# A nanobody against a Synechococcus DUF1801 protein

The surface this nanobody covers is mostly helical, with greasy side chains set among polar and charged ones. It belongs to the target, a DUF1801 domain-containing protein from Synechococcus sp., of which the sequence here may be one domain. All structures and binding changes are computed, and none has been confirmed by measurement.

Target sequence: MLEMMTASKQQQEIEQEQVRQEVLTWLNKEYNEVLKSGNIAPEGCWIEIAKCHNRKGLFQVFYRSNQAIFDGKKRKYIGMRNSPKHHQAITAIDRRDYLHSLSIQIKEIQNV

Starting nanobody: QVQLQESGGGLVQPGGSLRLSCAASGSIFSIHTSGWYRQDPGKGRELVALILKNGGAMYAGSVKGRFTISRDNAKNTVYLEMSSLKPEDTAVYYCNALIVTGSRGAQVFWGQGTQVTVSS

In silico complex, binder last:
């Protein structure tokens, strides 16, 4: 049985680097799996739900941004509220945000 | 300086459950990443579960669906809930904590280990 024992400073640094690399391997694998799992929402956008004009009970769903990233516009029509495209857009936002979180944690561990 | 102490190990029958705890003490402001490792006799350590600062959890394929890692930041404690235990889960279980500093990468702190034995 291997026990945690006092080691030289050099051996401790080698073990620390090995642990960091193993953690990075797991994080990078997760990152790539999320990338391959489906669509990723564009940067700097969120979901906006808006009433149709004077039509009660009808709501449209858009990607919205503060920048004109959708063919020169700040909005992109996705579909009706609760449509399959609405759910796909929610998931695409969630994937984007999770990838950002993974990227930040990978950078912090890499000590760059 | 940070010290980690595992607890909750023991002898359990196949199919049983255990909850391991890893309590961190000392000059701790936050834990970024923490993991549970296990060591079979005569082999190297295997990472079995990893929990991120934001609570995201990852597992080795051999324990996915049976083990759950969690954290309680108020208590500076990380848990490993083990269920449907098998004889091959027998090992010394170690926790660690990775703390990211500004000028050096993540620094690793280890516990002393706790024995888990799954035997009829």
């Amino acid at each position: 049985m291997l026990e945690m024992m006092t080691a030289s400073k050099q051996q401790q640094e080698i073990e620390q680097e090995q642990v960091r690399q193993e953690v990075l391997t797991w994080l990078n694998k997760e990152y790539n799996e999320v990338l391959k799992s489906g669509n990723i929402a564009p940067e700097g956008c969120w979901i906006e739900i808006a009433k149709c004009h004077n039509r009660k009970g009808l709501f449209q769903v858009f990607y919205r941004s503060n920048q004109a990233i959708f063919d020169g516009k700040k909005r992109k029509y996705i579909g009706m509220r609760n449509s399959p495209k609405h759910h796909q857009a929610i998931t695409a936002i969630d994937r984007r945000d999770y990838l950002h979180s993974l990227s930040i944690q990978i950078k912090e561990i890499q000590n760059v | 300086q940070v010290q980690l102490q595992e607890s909750g190990g023991g002898l359990v029958q196949p199919g049983g459950s255990l909850r391991l705890s890893c309590a961190a003490s000392g000059s701790i402001f936050s834990i970024h990443t923490s993991g549970w490792y296990r060591q079979d006799p005569g082999k190297g350590r295997e990472l079995v579960a990893l929990i991120l600062k934001n609570g995201g959890a990852m597992y080795a394929g051999s324990v996915k669906g049976r083990f759950t890692i969690s954290r309680d930041n108020a208590k500076n404690t990380v848990y490993l809930e083990m269920s449907s235990l098998k004889p091959e889960d027998t090992a010394v279980y170690y926790c660690n904590a990775l703390i990211v500093t500004g000028s050096r990468g993540a620094q690793v702190f280890w516990g002393q280990g706790t024995q888990v034995t799954v035997s009829s």

Numbering runs sequentially along each chain and follows no antibody scheme. Every swap is in the binder and is made on the baseline, the best design so far.

## Round 1: L52→T, Q107→S, V108→Q

In CDR2, L52 packs against target L27 and Q105. In CDR3, Q107 grazes target Q16, while V108 rests on target Q16 and V19 and hydrogen-bonds to Q16 through its backbone.

The variant's predicted grip on the target loosens sharply, and the starting design remains the baseline. No reliable pose emerges. Making two hydrophobic contact residues polar may be costly, but the swaps cannot be judged separately.

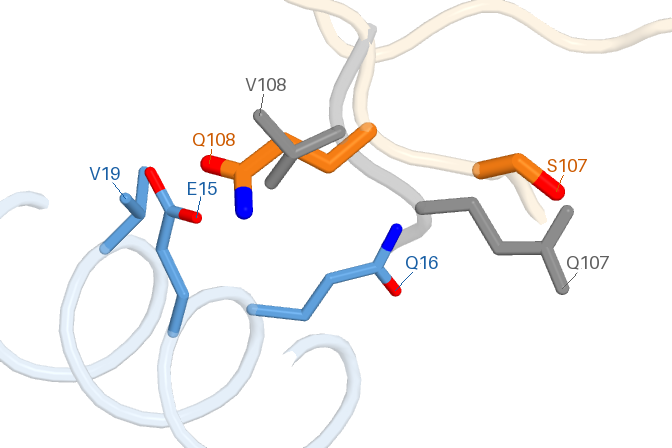
V108→Q and Q107→S, laid onto the earlier pose near target E15, Q16 and V19, with old side chains gray, new ones orange and target residues blue. The close-ups each come from a single predicted structure, whose polar contacts are dashed; the text follows the consensus of the predictions, so the two can differ.

## Round 2: L52→A

This swap shortens the CDR2 leucine that lies against target L27 and Q105.

Compared with the baseline, predicted binding is judged far worse, and the swap is dropped. The variant has no dependable placement. Alanine is still nonpolar, so the loss suggests that the leucine's bulk matters.

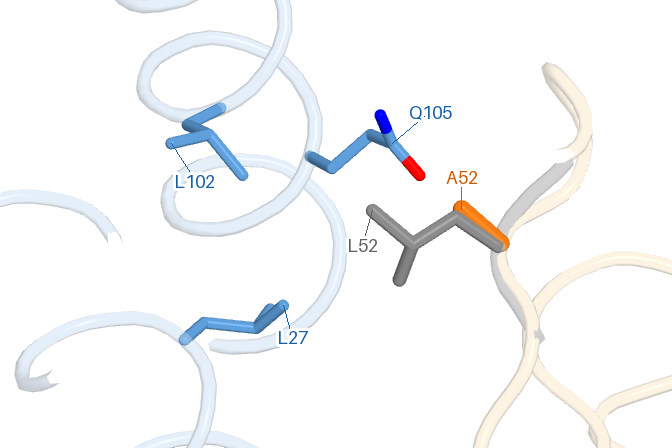
L52→A, laid onto the earlier pose beside target L27, L102 and Q105.

## Round 3: A106→E

A106, in CDR3, makes a backbone hydrogen bond to target R20.

The variant behaves as a compromised binder in the prediction and is set aside. Its pose is uncertain. Glutamate could in principle pair with R20, but target E108 and I109 are also nearby, and may make this a poor place for an acid.

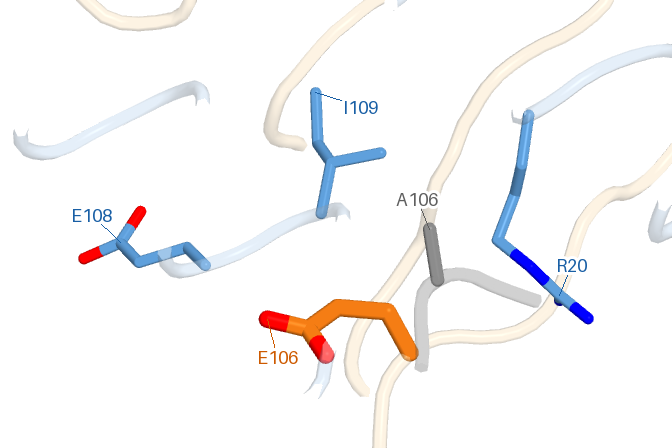
A106→E, laid onto the earlier pose near target R20, E108 and I109.

## Round 4: H32→K, L50→Y, R104→N

H32 in CDR1 only brushes target E108, L50 in CDR2 packs on target V23 and W26, and R104 in CDR3 has no lasting contact.

The modelled grip loosens greatly, so the baseline stands. No trustworthy pose is found. Crowding by the tyrosine is a plausible cause, since it replaces the best-packed of these residues, but this round does not isolate it.

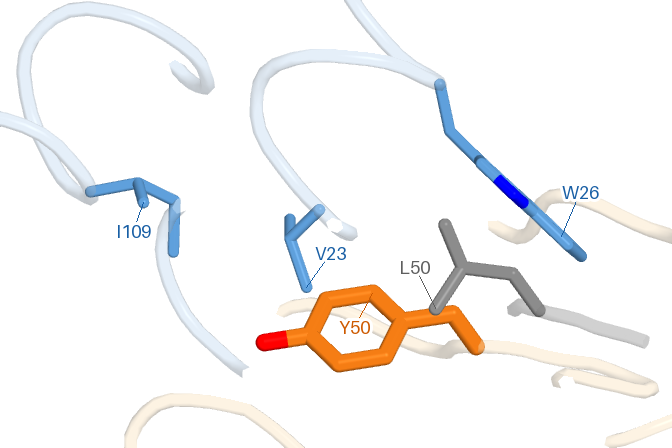
L50→Y with target V23, W26 and I109.

## Round 5: L52→E

An acid replaces the CDR2 leucine that touches target L27 and Q105.

Its predicted binding is judged far worse than the baseline's, and leucine stays. The complex cannot be modelled with confidence. Glutamate has more bulk than alanine but brings a charge against a hydrophobic patch, so this site probably needs both size and nonpolar character.

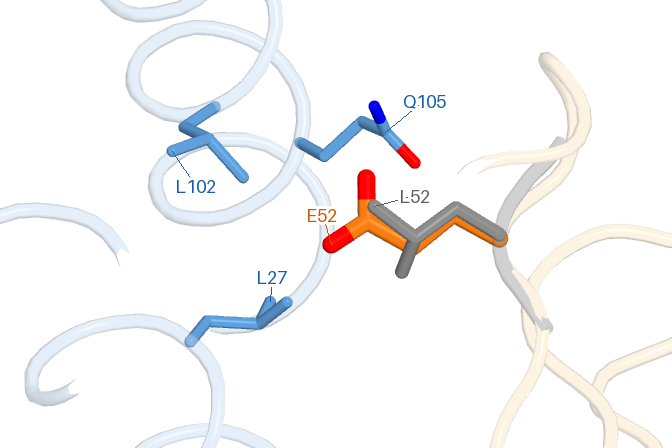
L52→E, laid onto the earlier pose beside target L27, L102 and Q105.

## Round 6: L52→D, K53→L, M58→Y

All of these lie in CDR2. L52 contacts target L27 and Q105. K53 forms a salt bridge with target E108 and a backbone hydrogen bond to Q105. M58 lies across target W26, L27 and E30.

The variant is predicted to be a severely compromised binder and is discarded. It finds no convincing pose. Given rounds 2 and 5, aspartate at 52 could account for the loss alone, which leaves the other swaps unjudged.

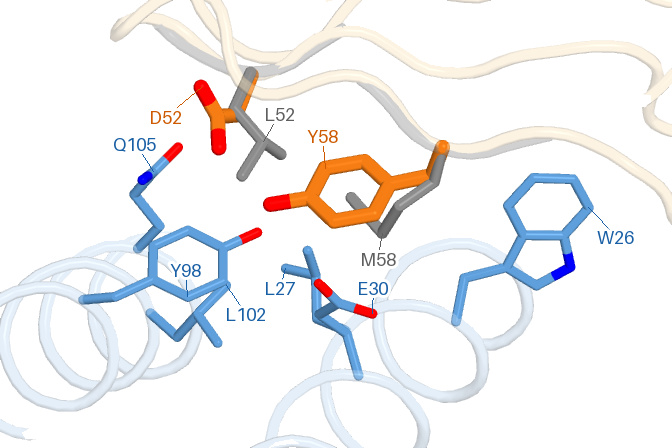
M58→Y and L52→D, laid onto the earlier pose among target W26, L27, E30, Y98, L102 and Q105.

## Round 7: V108→A

The binder's V108 packs on target Q16 and V19, and its backbone bonds to Q16.

The computed grip loosens sharply, and the baseline is unchanged. There is no reliable pose to inspect. The starting design may lean on the valine's packing, or on the way it shapes CDR3, though neither need hold in a design with other supports.

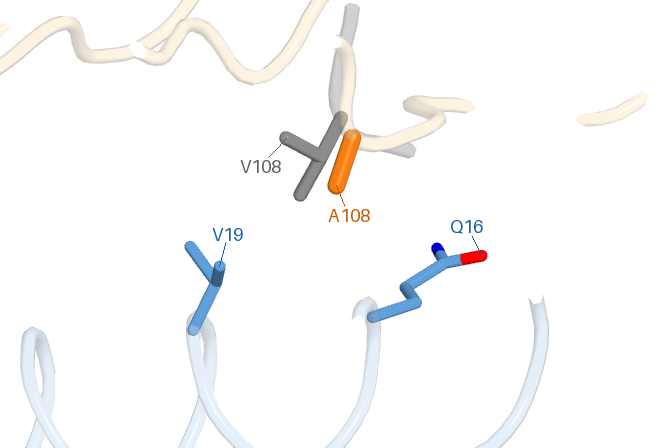
V108→A beside target Q16 and V19.

## Round 8: G105→H, A106→Q, Q107→Y

Along this stretch of CDR3, G105 has no steady contact, A106 bonds to target R20 through its backbone, and Q107 skims target Q16.

Against the baseline, predicted binding is judged worse, and none of the swaps is kept. The placement is uncertain. A polar side chain at 106 echoes round 3, but losing glycine's flexibility could equally be responsible.

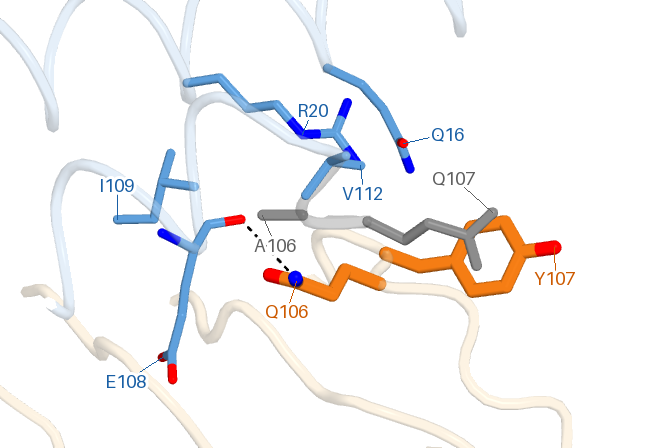
A106→Q and Q107→Y near target Q16, R20, E108, I109 and V112.

## Round 9: A106→L

A larger hydrophobic residue replaces the CDR3 alanine whose backbone bonds to target R20.

The variant behaves as an improved binder in the prediction and becomes the baseline. L106 packs on target I109 and V112, while the R20 bond disappears, as does a salt bridge between framework R45 and target E15. Leucine probably covers a greasy patch that alanine is too short to reach and that suits glutamate and glutamine poorly.

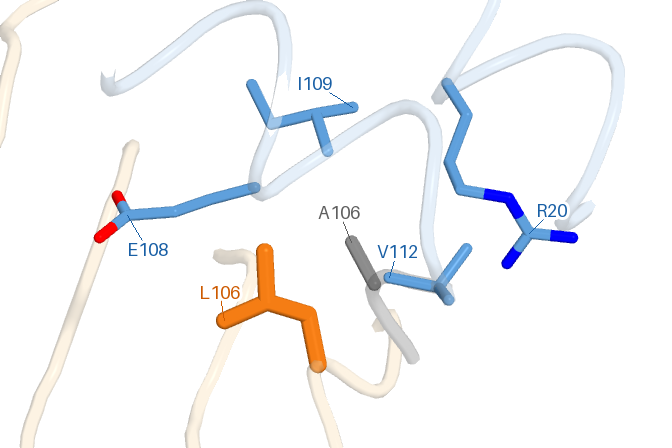
A106→L with target R20, E108, I109 and V112.

## Round 10: T33→K, L50→N, N96→I

T33 in CDR1 packs on target V23, and L50 on target V23 and W26. N96, at the base of CDR3, hardly reaches target V19.

The predicted grip loosens greatly, so the A106→L baseline stays. No credible pose results. Lysine and asparagine both put polar groups against V23, a likely cost that cannot be assigned to either alone.

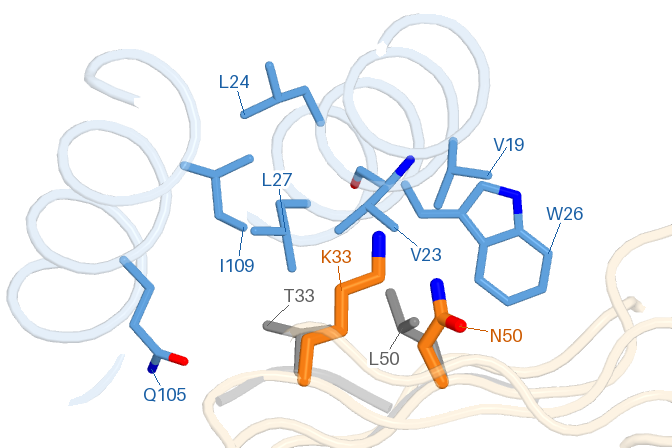
T33→K and L50→N, laid onto the earlier pose among target V19, V23, L24, W26, L27, Q105 and I109.

## Round 11: H32→N

In the current baseline, H32 packs on target Q105 and I109 and hydrogen-bonds to target E108.

Predicted binding is judged equivalent, and histidine is retained. N32 hydrogen-bonds to both Q105 and E108 but gives up the packing. Binder R45 and W110 regain polar contacts with target E15, while binder L47 leaves target E22. These gains and losses appear to cancel.

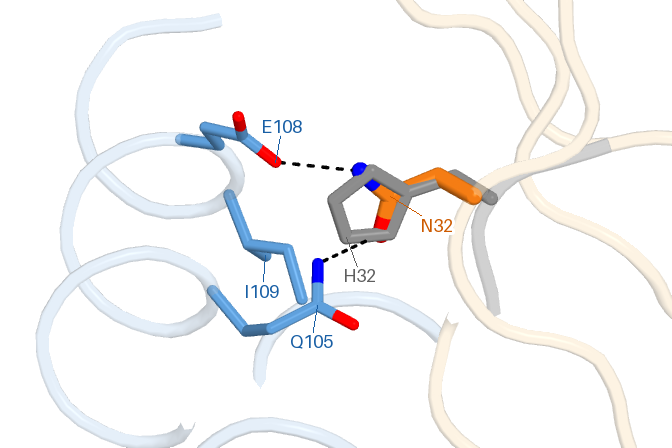
H32→N beside target Q105, E108 and I109.

## Round 12: T33→I, M58→L, Q107→L

T33 touches target V23, M58 spans target W26, L27 and E30, and Q107 lightly meets target Q16.

The variant is modelled as a binder on a par with the baseline and is not adopted. I33 packs on target I109, L58 keeps W26 and E30 but loses L27, and L107 remains marginal. Elsewhere, binder L98 gains packing on target V19 and L106 on target R20, and the R45 salt bridge returns, but binder H32 and K53 lose packing. The added hydrophobicity seems only to redistribute contact.

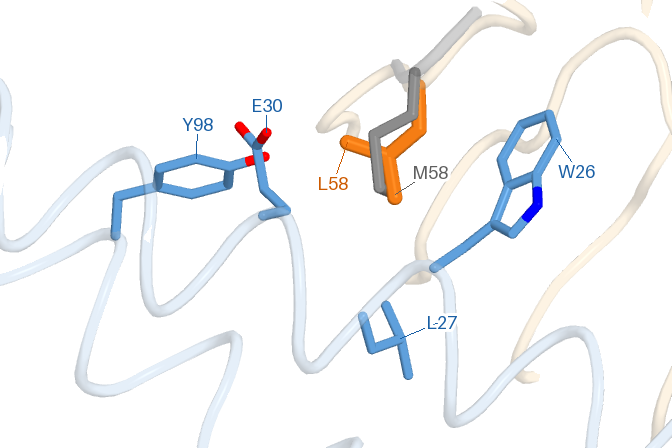
M58→L with target W26, L27, E30 and Y98.

## Round 13: Y59→H

Y59 in CDR2 makes only glancing contact with target W26.

The predicted grip neither tightens nor loosens, and the baseline holds. H59 is just as peripheral, which probably explains why exchanging one ring for another matters little.

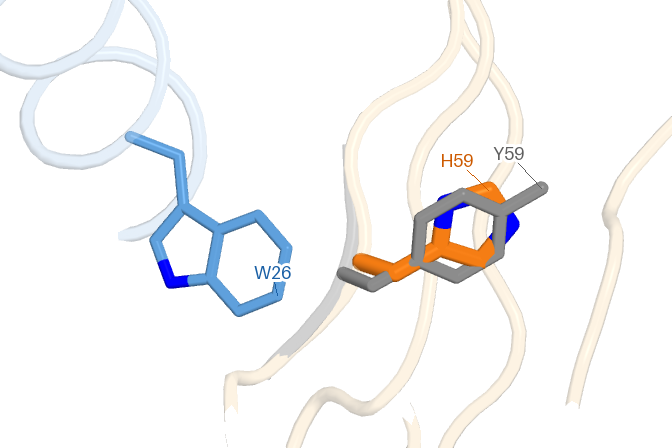
Y59→H near target W26.

## Round 14: L50→I, N54→S, L98→Y

L50 sits on target V23 and W26, N54 in CDR2 hydrogen-bonds to target S101, and L98 in CDR3 packs on target I109.

The variant's computed binding is judged equivalent to the baseline's, so it is not carried forward. It takes a different pose. I50 still covers V23 and W26, while S54 loses the S101 bond and only grazes target E30 and Y98. The binder's new Y98 packs on target Q105 and E108 and hydrogen-bonds to E108. Isoleucine appears acceptable at 50, though the changed pose blurs each swap's contribution.

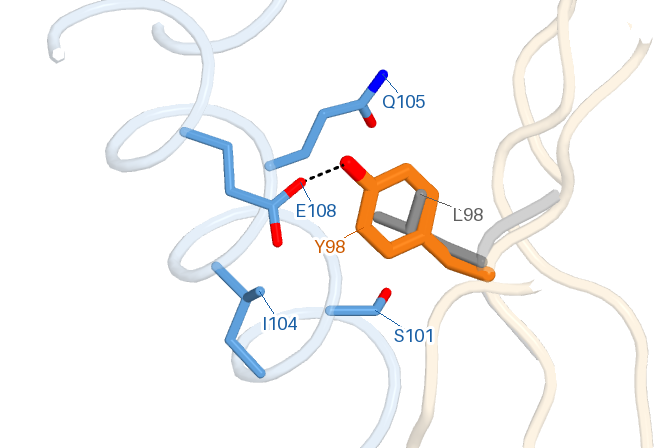
L98→Y near target S101, I104, Q105 and E108, with the old binder laid onto the new pose.

## Round 15: K53→Y

K53 packs on target Q105, bonds to it through the backbone, and forms a salt bridge with target E108.

The variant behaves much like the baseline in the prediction, and lysine stays. Y53 keeps only the packing on Q105. Either the polar contacts contribute little or the ring makes up for them.

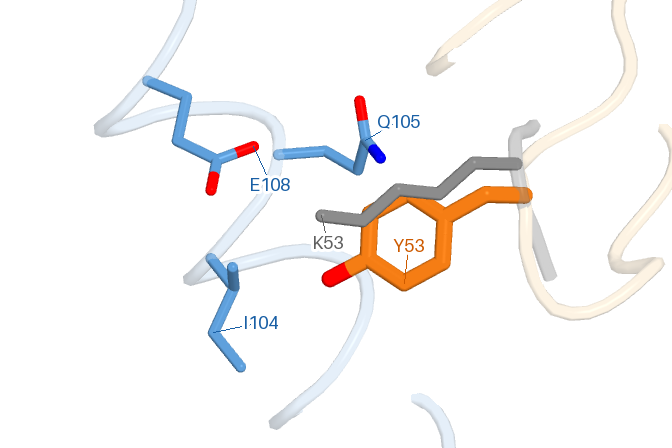
K53→Y beside target I104, Q105 and E108.

## Round 16: N54→D, L98→Y, V108→S

N54 hydrogen-bonds to target S101, L98 lies on target I109, and V108 packs on target Q16 and V19.

The predicted grip tightens, and all three swaps join A106→L in the new baseline. D54 keeps the S101 bond, binder Y98 covers target I109 and V112, and S108 has no persistent contact. Binder T33 gains a hydrogen bond to target Q105 and packing on I109, and framework Y37 meets target V19. Binder H32 loses its packing, and L52 leaves target L27.

Wider coverage around I109 and V112 may explain the gain and why valine at 108 can now be spared, unlike in round 7. No swap is isolated, however, and L98→Y also appears in the neutral round 14.

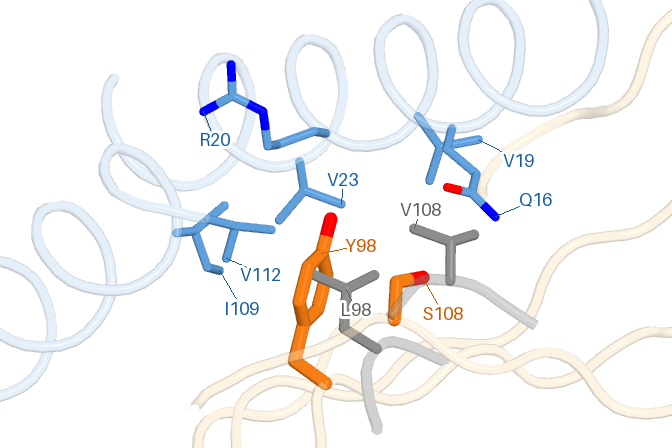
L98→Y and V108→S with target Q16, V19, R20, V23, I109 and V112.

## Round 17: L50→Y

The CDR2 leucine on target V23 and W26 becomes tyrosine, this time with no accompanying swap.

Against the baseline, predicted binding is judged far worse, and leucine is kept. Y50 touches V23 and hydrogen-bonds to target Q105, but loses W26, and the pose shifts. Binder T33, Y37 and L106 lose their packing on target I109, V19 and E108, respectively. The ring is probably too large for a space that accepts leucine or isoleucine, consistent with round 4.

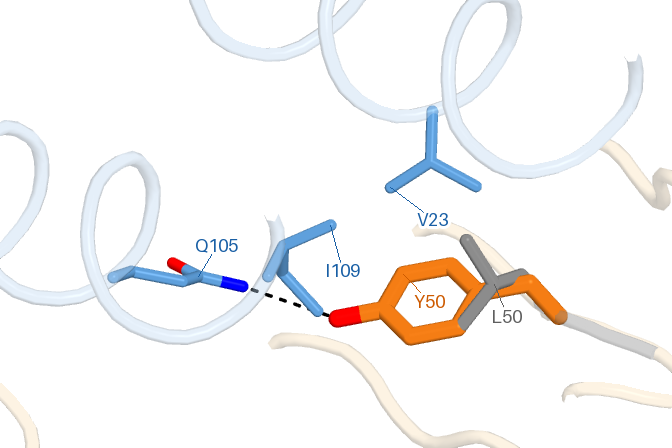
L50→Y near target V23, Q105 and I109, with the old binder laid onto the new pose.

## The resulting design

The best design is that of round 16, carrying N54→D, L98→Y, A106→L and V108→S. Its predicted binding is far better than the starting design's, although the modelled interface is only moderately certain.

Final nanobody: QVQLQESGGGLVQPGGSLRLSCAASGSIFSIHTSGWYRQDPGKGRELVALILKDGGAMYAGSVKGRFTISRDNAKNTVYLEMSSLKPEDTAVYYCNAYIVTGSRGLQSFWGQGTQVTVSS

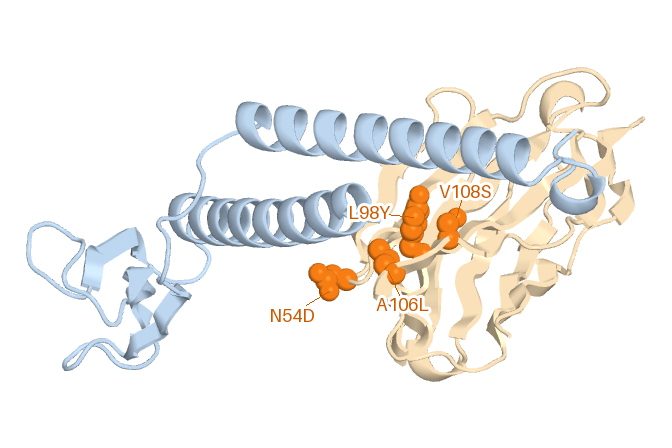
The whole final complex, with the target pale blue, the binder pale orange and side chains that differ from the start as orange spheres.

## What this target wants

The predictions favor a hydrophobic center of carefully matched size. Binder position 50 suits leucine, or possibly isoleucine, against target V23 and W26, with binder L47, M58 and A60 also covering W26. Position 52 suits leucine, which in the final model meets target Y98, L102 and Q105.

In CDR3, they favor leucine at 106, reaching toward target V112. The neighboring contact of binder Y98 with target I109 and V112 is supported only in combination with other swaps. Around this core, hydrogen-bonding side chains fit at binder 32, 33 and 54, facing target E108, Q105 and S101, while 53 and 59 each tolerate the replacement tried.

The predictions argue against small or acidic residues at 52, tyrosine at 50, glutamate at 106, and trimming the binder's V108 without support elsewhere. Overall, they favor well-fitted nonpolar packing over preserving every salt bridge.